Swapping residues in a minibinder against Csx16

The target was the CRISPR-associated protein Csx16 from Betaproteobacteria.

Target sequence: MSTIFISRHPGAVEWMKNQPIRVDRWMTHLIPEDVHAGDIVIGTLPIHLAFEVCRRGARYIALEFTMPEEKRGKELPADELRTLSCKLEEFIISKPNLSYDSPALFGLL

Starting minibinder: GSNISTPGLYLDDDGNIVKMIRPLDGEEIELNLTLEESREYLDLFQEKYDAFEDEDFVLYFKVKDKMYYLVKKAYEARQ

A model of the two together, with the target as the first chain:
Amino acid sequence: MSTIFISRHPGAVEWMKNQPIRVDRWMTHLIPEDVHAGDIVIGTLPIHLAFEVCRRGARYIALEFTMPEEKRGKELPADELRTLSCKLEEFIISKPNLSYDSPALFGLL
Amino acid sequence: GSNISTPGLYLDDDGNIVKMIRPLDGEEIELNLTLEESREYLDLFQEKYDAFEDEDFVLYFKVKDKMYYLVKKAYEARQ
């Protein structure tokens, strides 16, 4: 069982390192063959790879950027955007016939 | 009986979203999507990913807003 963080954005990596979450592997791209049942994959993935993570019995936890309220509606230079805050949200992508009792980020927060 | 209450996107065998369970304005909602709604949402999901990969965060937040309003409109139409 491994916790894998997927991102090539230095701001996302820096933010993640400040969270109380242990990460076993830091990668820039997902290699689906490296994903095993019970793994936790954190990052930003296209829908088909997020589905594949879930199909392999792993948990997918999406990393999203958030806009600070004081900057909402303002034009921001690209370098300021790299310091944006993030949030984590577990994202199950699955077939409708499955019954789930998933404790979302329970045990990770 | 089975209970599908876990937040997520629920896809059929063709990769279309048939159900969505997620927060909206502080409440968890359950929403069955039409084929048209599913395709629009999936196109936006891909656009958000592409904007993130390009570090185009102006576009990224614009697409996130579009996704929010798609879900909100669909939910309100079903009340």
């Amino acid at each position: 069982m491994s916790t894998i963080f997927i991102s090539r954005h230095p701001g996302a990596v820096e933010w993640m390192k400040n969270q109380p979450i242990r990460v076993d592997r830091w990668m820039t791209h997902l290699i689906p063959e490296d994903v095993h049942a019970g793994d936790i994959v954190i990052g930003t993935l296209p829908i088909h790879l997020a589905f594949e993570v879930c199909r392999r019995g792993a948990r997918y936890i999406a990393l999203e950027f958030t806009m600070p309220e004081e900057k909402r509606g303002k034009e921001l230079p690209a370098d300021e955007l790299r310091t944006l805050s993030c949030k984590l949200e577990e994202f199950i992508i699955s077939k409708p016939n499955l019954s789930y009792d998933s404790p979302a980020l329970f045990g990770l927060l | 009986g089975s209970n599908i209450s876990t937040p997520g996107l629920y896809l059929d065998d063709d990769g279309n979203i048939v159900k969505m369970i997620r927060p909206l304005d502080g409440e968890e909602i359950e929403l069955n999507l039409t084929l048209e709604e599913s395709r629009e949402y999936l196109d936006l999901f891909q656009e958000k990913y592409d904007a993130f990969e390009d570090e185009d965060f102006v576009l990224y937040f614009k697409v996130k807003d579009k996704m929010y309003y798609l879900v909100k409109k669909a939910y309100e139409a079903r009340q």

All structures and binding outcomes here are computer predictions, not measurements.

The first mutant, L9→R/F52→K/F57→D, rendered the binder far less potent in the prediction, so the starting design remained the reference. No reliable bound arrangement emerged. Binder L9 had rested against target F91, F52 against target H9, T44 and F65, and F57 against target F65 and L81. Putting charges on all these greasy contacts at once was probably too costly.

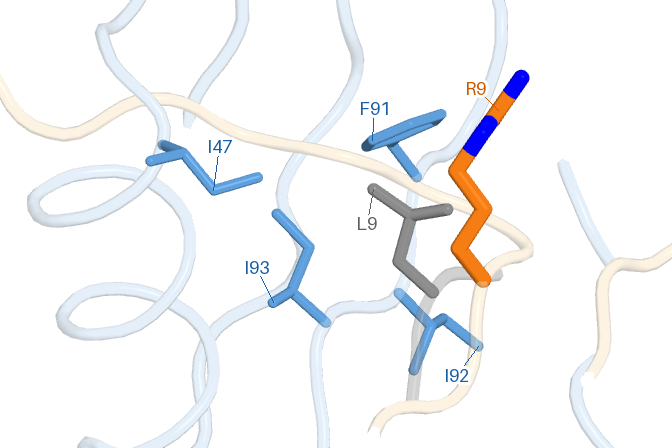
L9→R, overlaid on the earlier design's pose near target I47, F91, I92 and I93, with the old side chain gray, the new one orange and target residues blue. Throughout, dashed lines are the polar contacts of just the one model drawn; the text follows the consensus of the predictions, so the two can differ.

With K48→R/Y60→W, predicted binding weakened sharply. The arginine kept the salt bridge to target E64. The tryptophan still touched target F65 but lost the tyrosine's hydrogen bonds to target E64 and the F65 backbone, and binder K64 also let go of that backbone. That makes Y60→W the likelier culprit, though it was not tested alone.

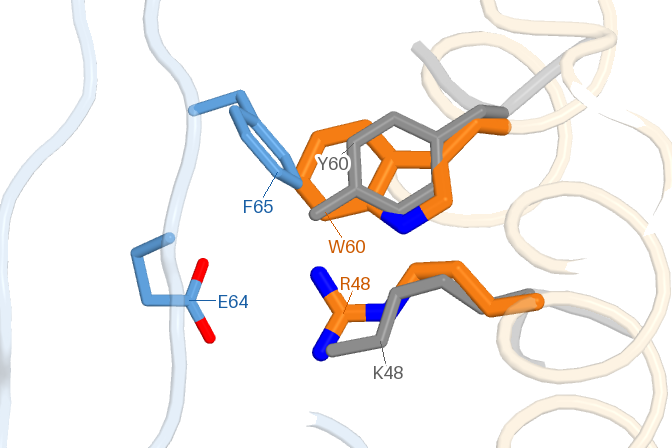
Y60→W and K48→R beside target E64 and F65.

The complex with T6→M/Y10→S/F61→Y was predicted to be less tight than the reference. On the binder's first strand, residue 6 moved from target I92 to E90, and residue 10 gave up target P96 and only grazed S94. Binder Y61 added a hydrogen bond to the target T66 backbone, but the pose shifted and binder L9 lost its backbone bond to target S94. Looser strand pairing may have outweighed the gain.

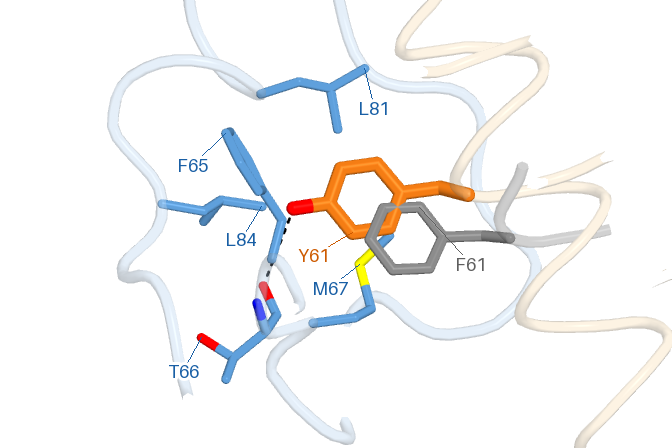
F61→Y among target F65, T66, M67, L81 and L84.

Once L11→M/K48→E was introduced, the binder became a far weaker one in the model, with no dependable docking. Binder L11 had contacted target I93, which methionine could plausibly do too. Binder K48 had paired with target E64, so I suspect repulsion between the facing glutamates.

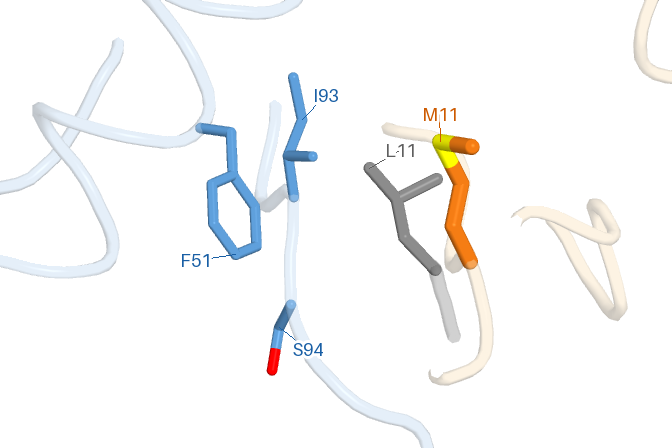
L11→M, overlaid on the earlier design's pose near target F51, I93 and S94.

F45→Y/F61→E came out as affinity-enhancing in the prediction and became the reference. In a shifted pose, Y45 on the binder's first helix kept target I47 and F91 but left P46. On its second helix, E61 retained only M67 of the target patch that phenylalanine had covered, while binder F52 picked up target L84. These contacts do not readily explain the improvement.

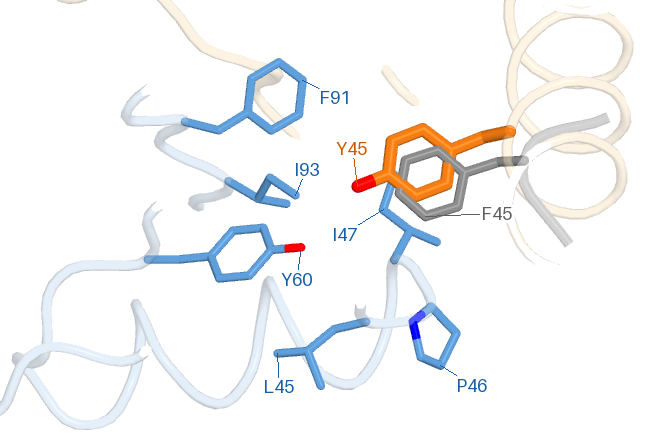
F45→Y among target L45, P46, I47, Y60, F91 and I93.

For predicted binding, L9→G/E61→G was very harmful. Binder residue 9 lost both its contact with target F91 and its backbone hydrogen bonds to target I92 and S94, residue 61 hardly reached target M67, and the pose moved. Glycine offers no side chain to bury and tends to destabilize strands and helices, which could account for this.

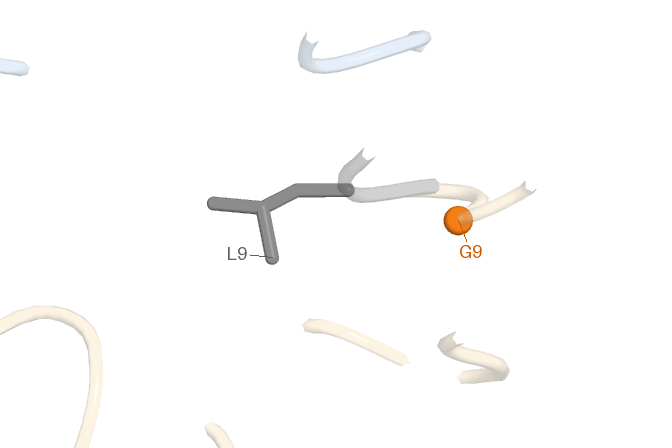
L9→G, with the old binder overlaid on the new pose and no target residue near enough to draw.

P7→V/G8→R/E61→F rendered the binder more potent in the prediction, and it took over as the reference. Binder P7 and G8 had only brushed target I92. In the new pose, V7 lay against target E89 and F91 and made backbone hydrogen bonds with E90 and I92, while binder R8 leaned on target I92. The restored F61 covered target F65, T66, M67 and L84 again, and binder I4 reached target I61, L88 and E89. Valine favors strands and has the backbone NH that proline lacks, so extended strand pairing is a plausible explanation, although no swap was isolated.

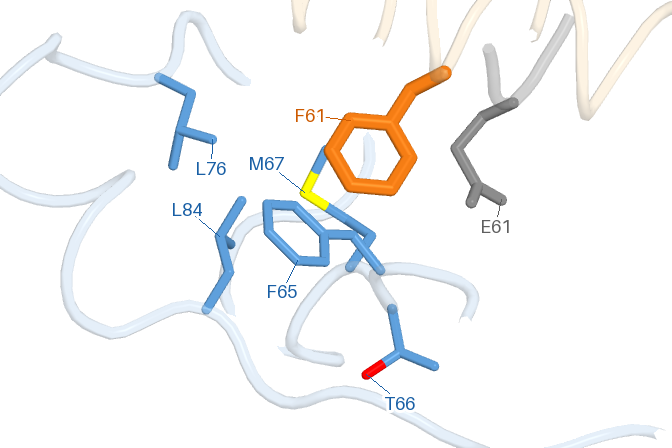
E61→F among target F65, T66, M67, L76 and L84.

With R8→D/Y45→F/E53→M, predicted binding held steady and the reference stayed. Binder D8 still touched target I92, F45 regained target P46, and M53 traded a salt bridge with target R8 for simple contact. Neither the charges nor the tyrosine hydroxyl looked essential in this combination.

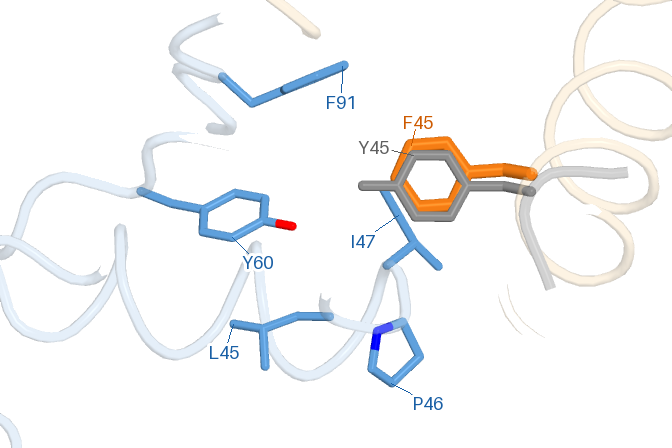
Y45→F among target L45, P46, I47, Y60 and F91.

The Y10→M/L11→W/F57→I complex was modelled as less tight than the reference. Binder residue 10 remained marginal, and W11 kept leucine's contacts with target F51, I93 and S94, though neighboring binder L9 lost target I93. Binder I57 left target H9 and F65, keeping L81 and adding L76. The bulky tryptophan may have crowded the strand, but the blame could be shared.

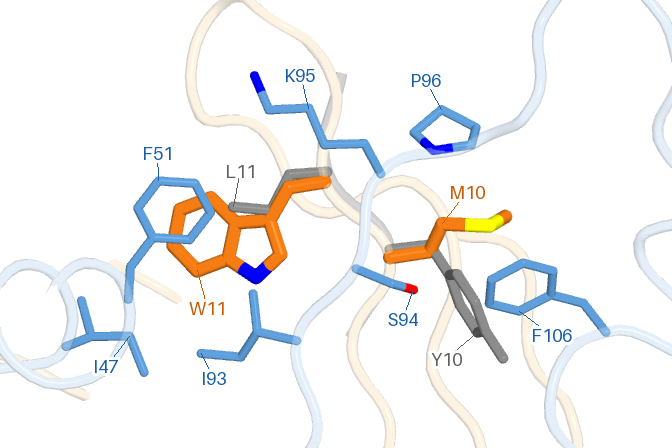
L11→W and Y10→M near target I47, F51, I93, S94, K95, P96 and F106.

Once I4→V/S5→A was introduced, the binder was predicted to be neither tighter nor weaker. The shorter V4 lost target I61, and A5 lost serine's hydrogen bond to target E89. The backbone pairing with target E90 survived, which may be what mattered in this loop.

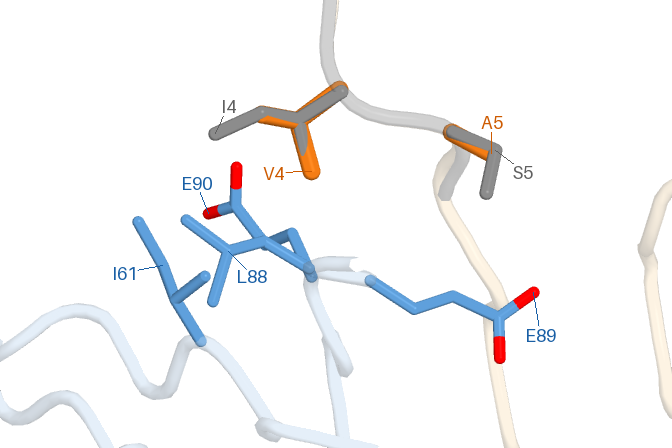
I4→V and S5→A beside target I61, L88, E89 and E90.

Q46→Y/E55→D/F61→V was affinity-neutral in the prediction. Binder Y46 gained contact with target P46 and I47 and hydrogen bonded to target H48, and D55 hydrogen bonded to target H9. Meanwhile V61 lost target F65 and T66, and binder Y60 lost its bond to target E64. The gains and losses may have cancelled, or all been minor.

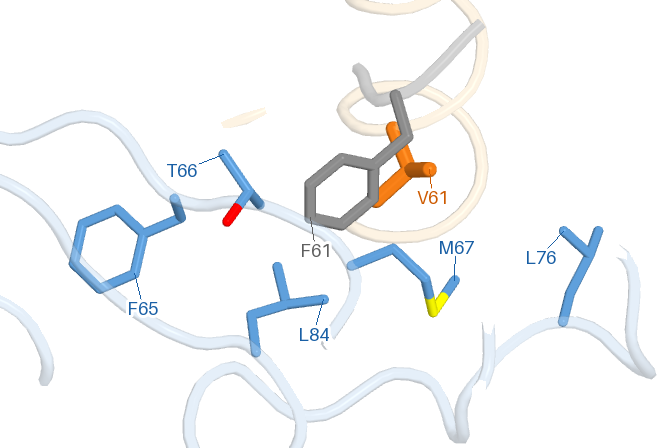
F61→V among target F65, T66, M67, L76 and L84.

For predicted binding, L11→F/R22→M/F52→M was inconsequential. Binder F11 kept target I93 but lost F51 and the backbone bond to S94, and M22 dropped the salt bridge to target E89. Binder M52 left target H9 but still covered T44 and F65, suggesting that a flexible hydrophobic side chain could stand in for the ring.

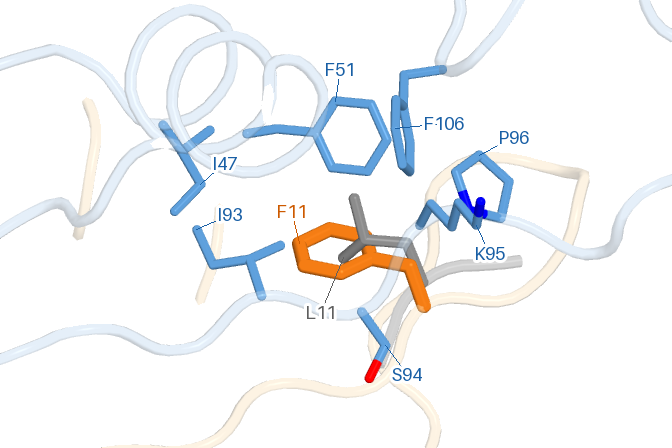
L11→F near target I47, F51, I93, S94, K95, P96 and F106.

D12→S/K19→R/Q46→E left the binder's predicted potency about where it was. Before and after, binder residue 12 only skimmed target K95, residue 46 only skimmed target P46, and residue 19 had no lasting contact. There was apparently little to lose at these peripheral sites.

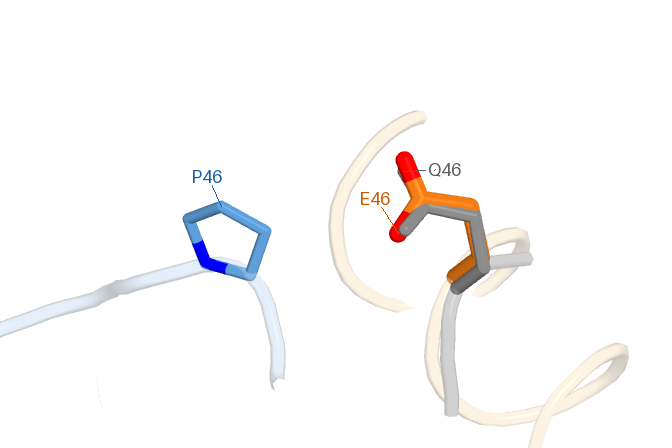
Q46→E beside target P46.

With L9→F/F61→A, modelled binding held steady. Binder F9 kept target F91 and the backbone bonds to I92 and S94, exchanging I93 for F51. Binder A61 retained only target M67, so the broad contact made by phenylalanine there seemed dispensable.

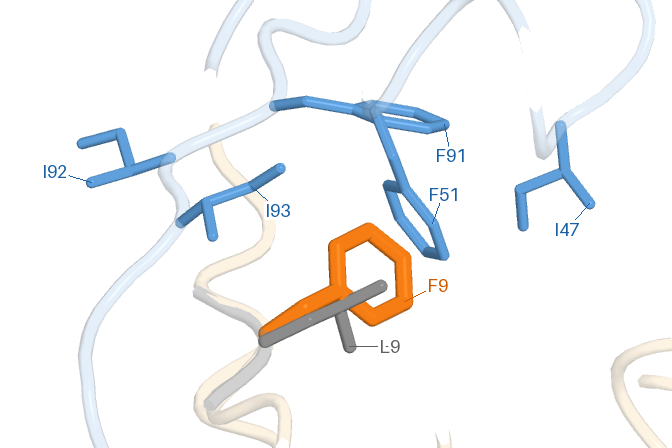
L9→F among target I47, F51, F91, I92 and I93.

The D12→Y/F57→D/K64→M complex was expected to be about as tight as the reference. Binder Y12 reached target L98, S99 and Y100, while M64 lost the salt bridge to target E64 and the bond to the F65 backbone. Binder D57 left target F65 but hydrogen bonded to H9 and stayed against L81. Its tolerance here hints that the first mutant suffered more from L9→R or F52→K, though the background differed and Y12 may have compensated.

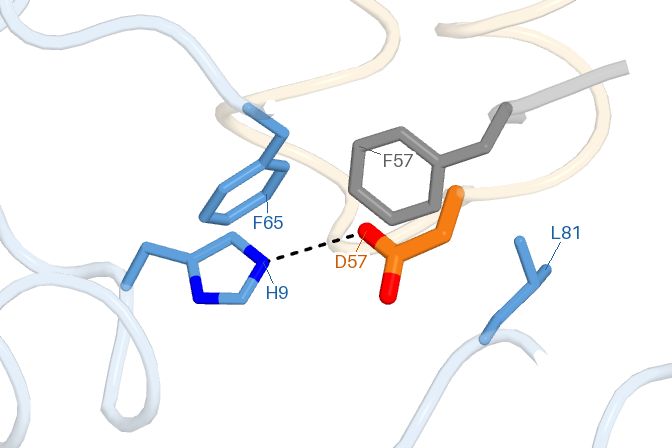
F57→D beside target H9, F65 and L81.

Once L9→I/E55→L was introduced, the binder was neither tighter nor weaker in the prediction. Binder I9 reproduced leucine's contacts with target F91 and I93 and its backbone pairing, and L55 sat against target H9 as glutamate had. With those contacts preserved, little change made sense.

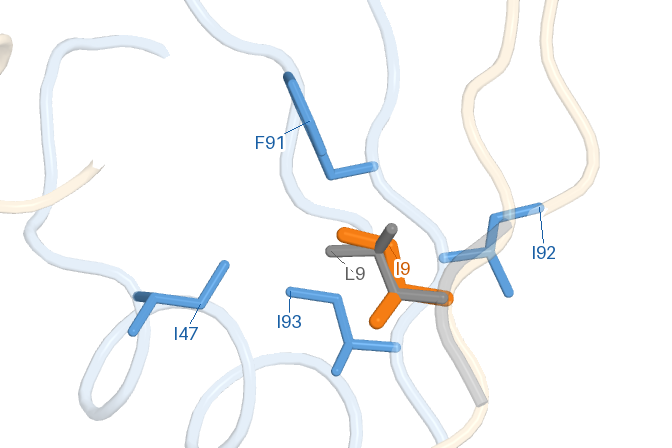
L9→I among target I47, F91, I92 and I93.

The best design overall was the reference established by the seventh mutant. It carried P7→V/G8→R/F45→Y, with position 61 back at its original phenylalanine, and was predicted to bind far better than the start, through a confidently modelled interface.

Final sequence: GSNISTVRLYLDDDGNIVKMIRPLDGEEIELNLTLEESREYLDLYQEKYDAFEDEDFVLYFKVKDKMYYLVKKAYEARQ

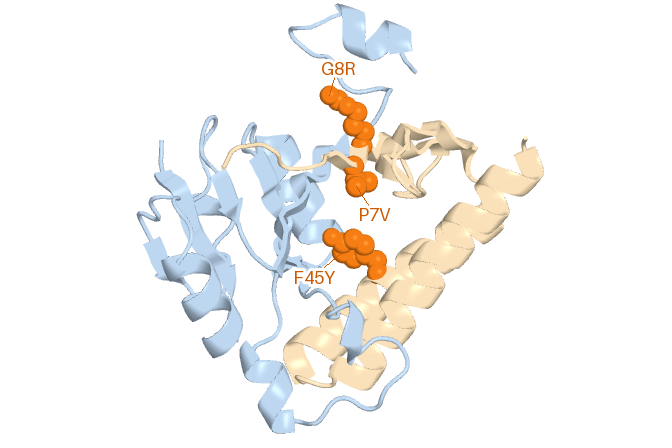
The whole final complex, with the target pale blue, the binder pale orange and side chains that differ from the start as orange spheres.

For this target, the predictions favor a binder strand paired along target E90 to S94. That means a strand-forming residue such as valine at binder position 7, a hydrophobic side chain at 9 (leucine, isoleucine or phenylalanine) against target F91, and leucine or phenylalanine at 11 against target I93. On the binder's helices, they favor an aromatic at 45 against target I47 and F91, and phenylalanine or methionine at 52 against target T44 and F65. Binder Y49, over target T44 to P46, was never varied. Binder K48 and Y60, facing target E64 and F65, look worth keeping, although the Y60 hydrogen bond to E64 often vanished without a predicted penalty.

Binder positions 8, 46, 55 and 61 accepted quite different side chains. The predictions argue against proline at 7, glycine or arginine at 9, lysine at 52, glutamate at 48 and tryptophan at 60 or 11. Each of those was judged alongside other swaps, so their individual costs remain inferences.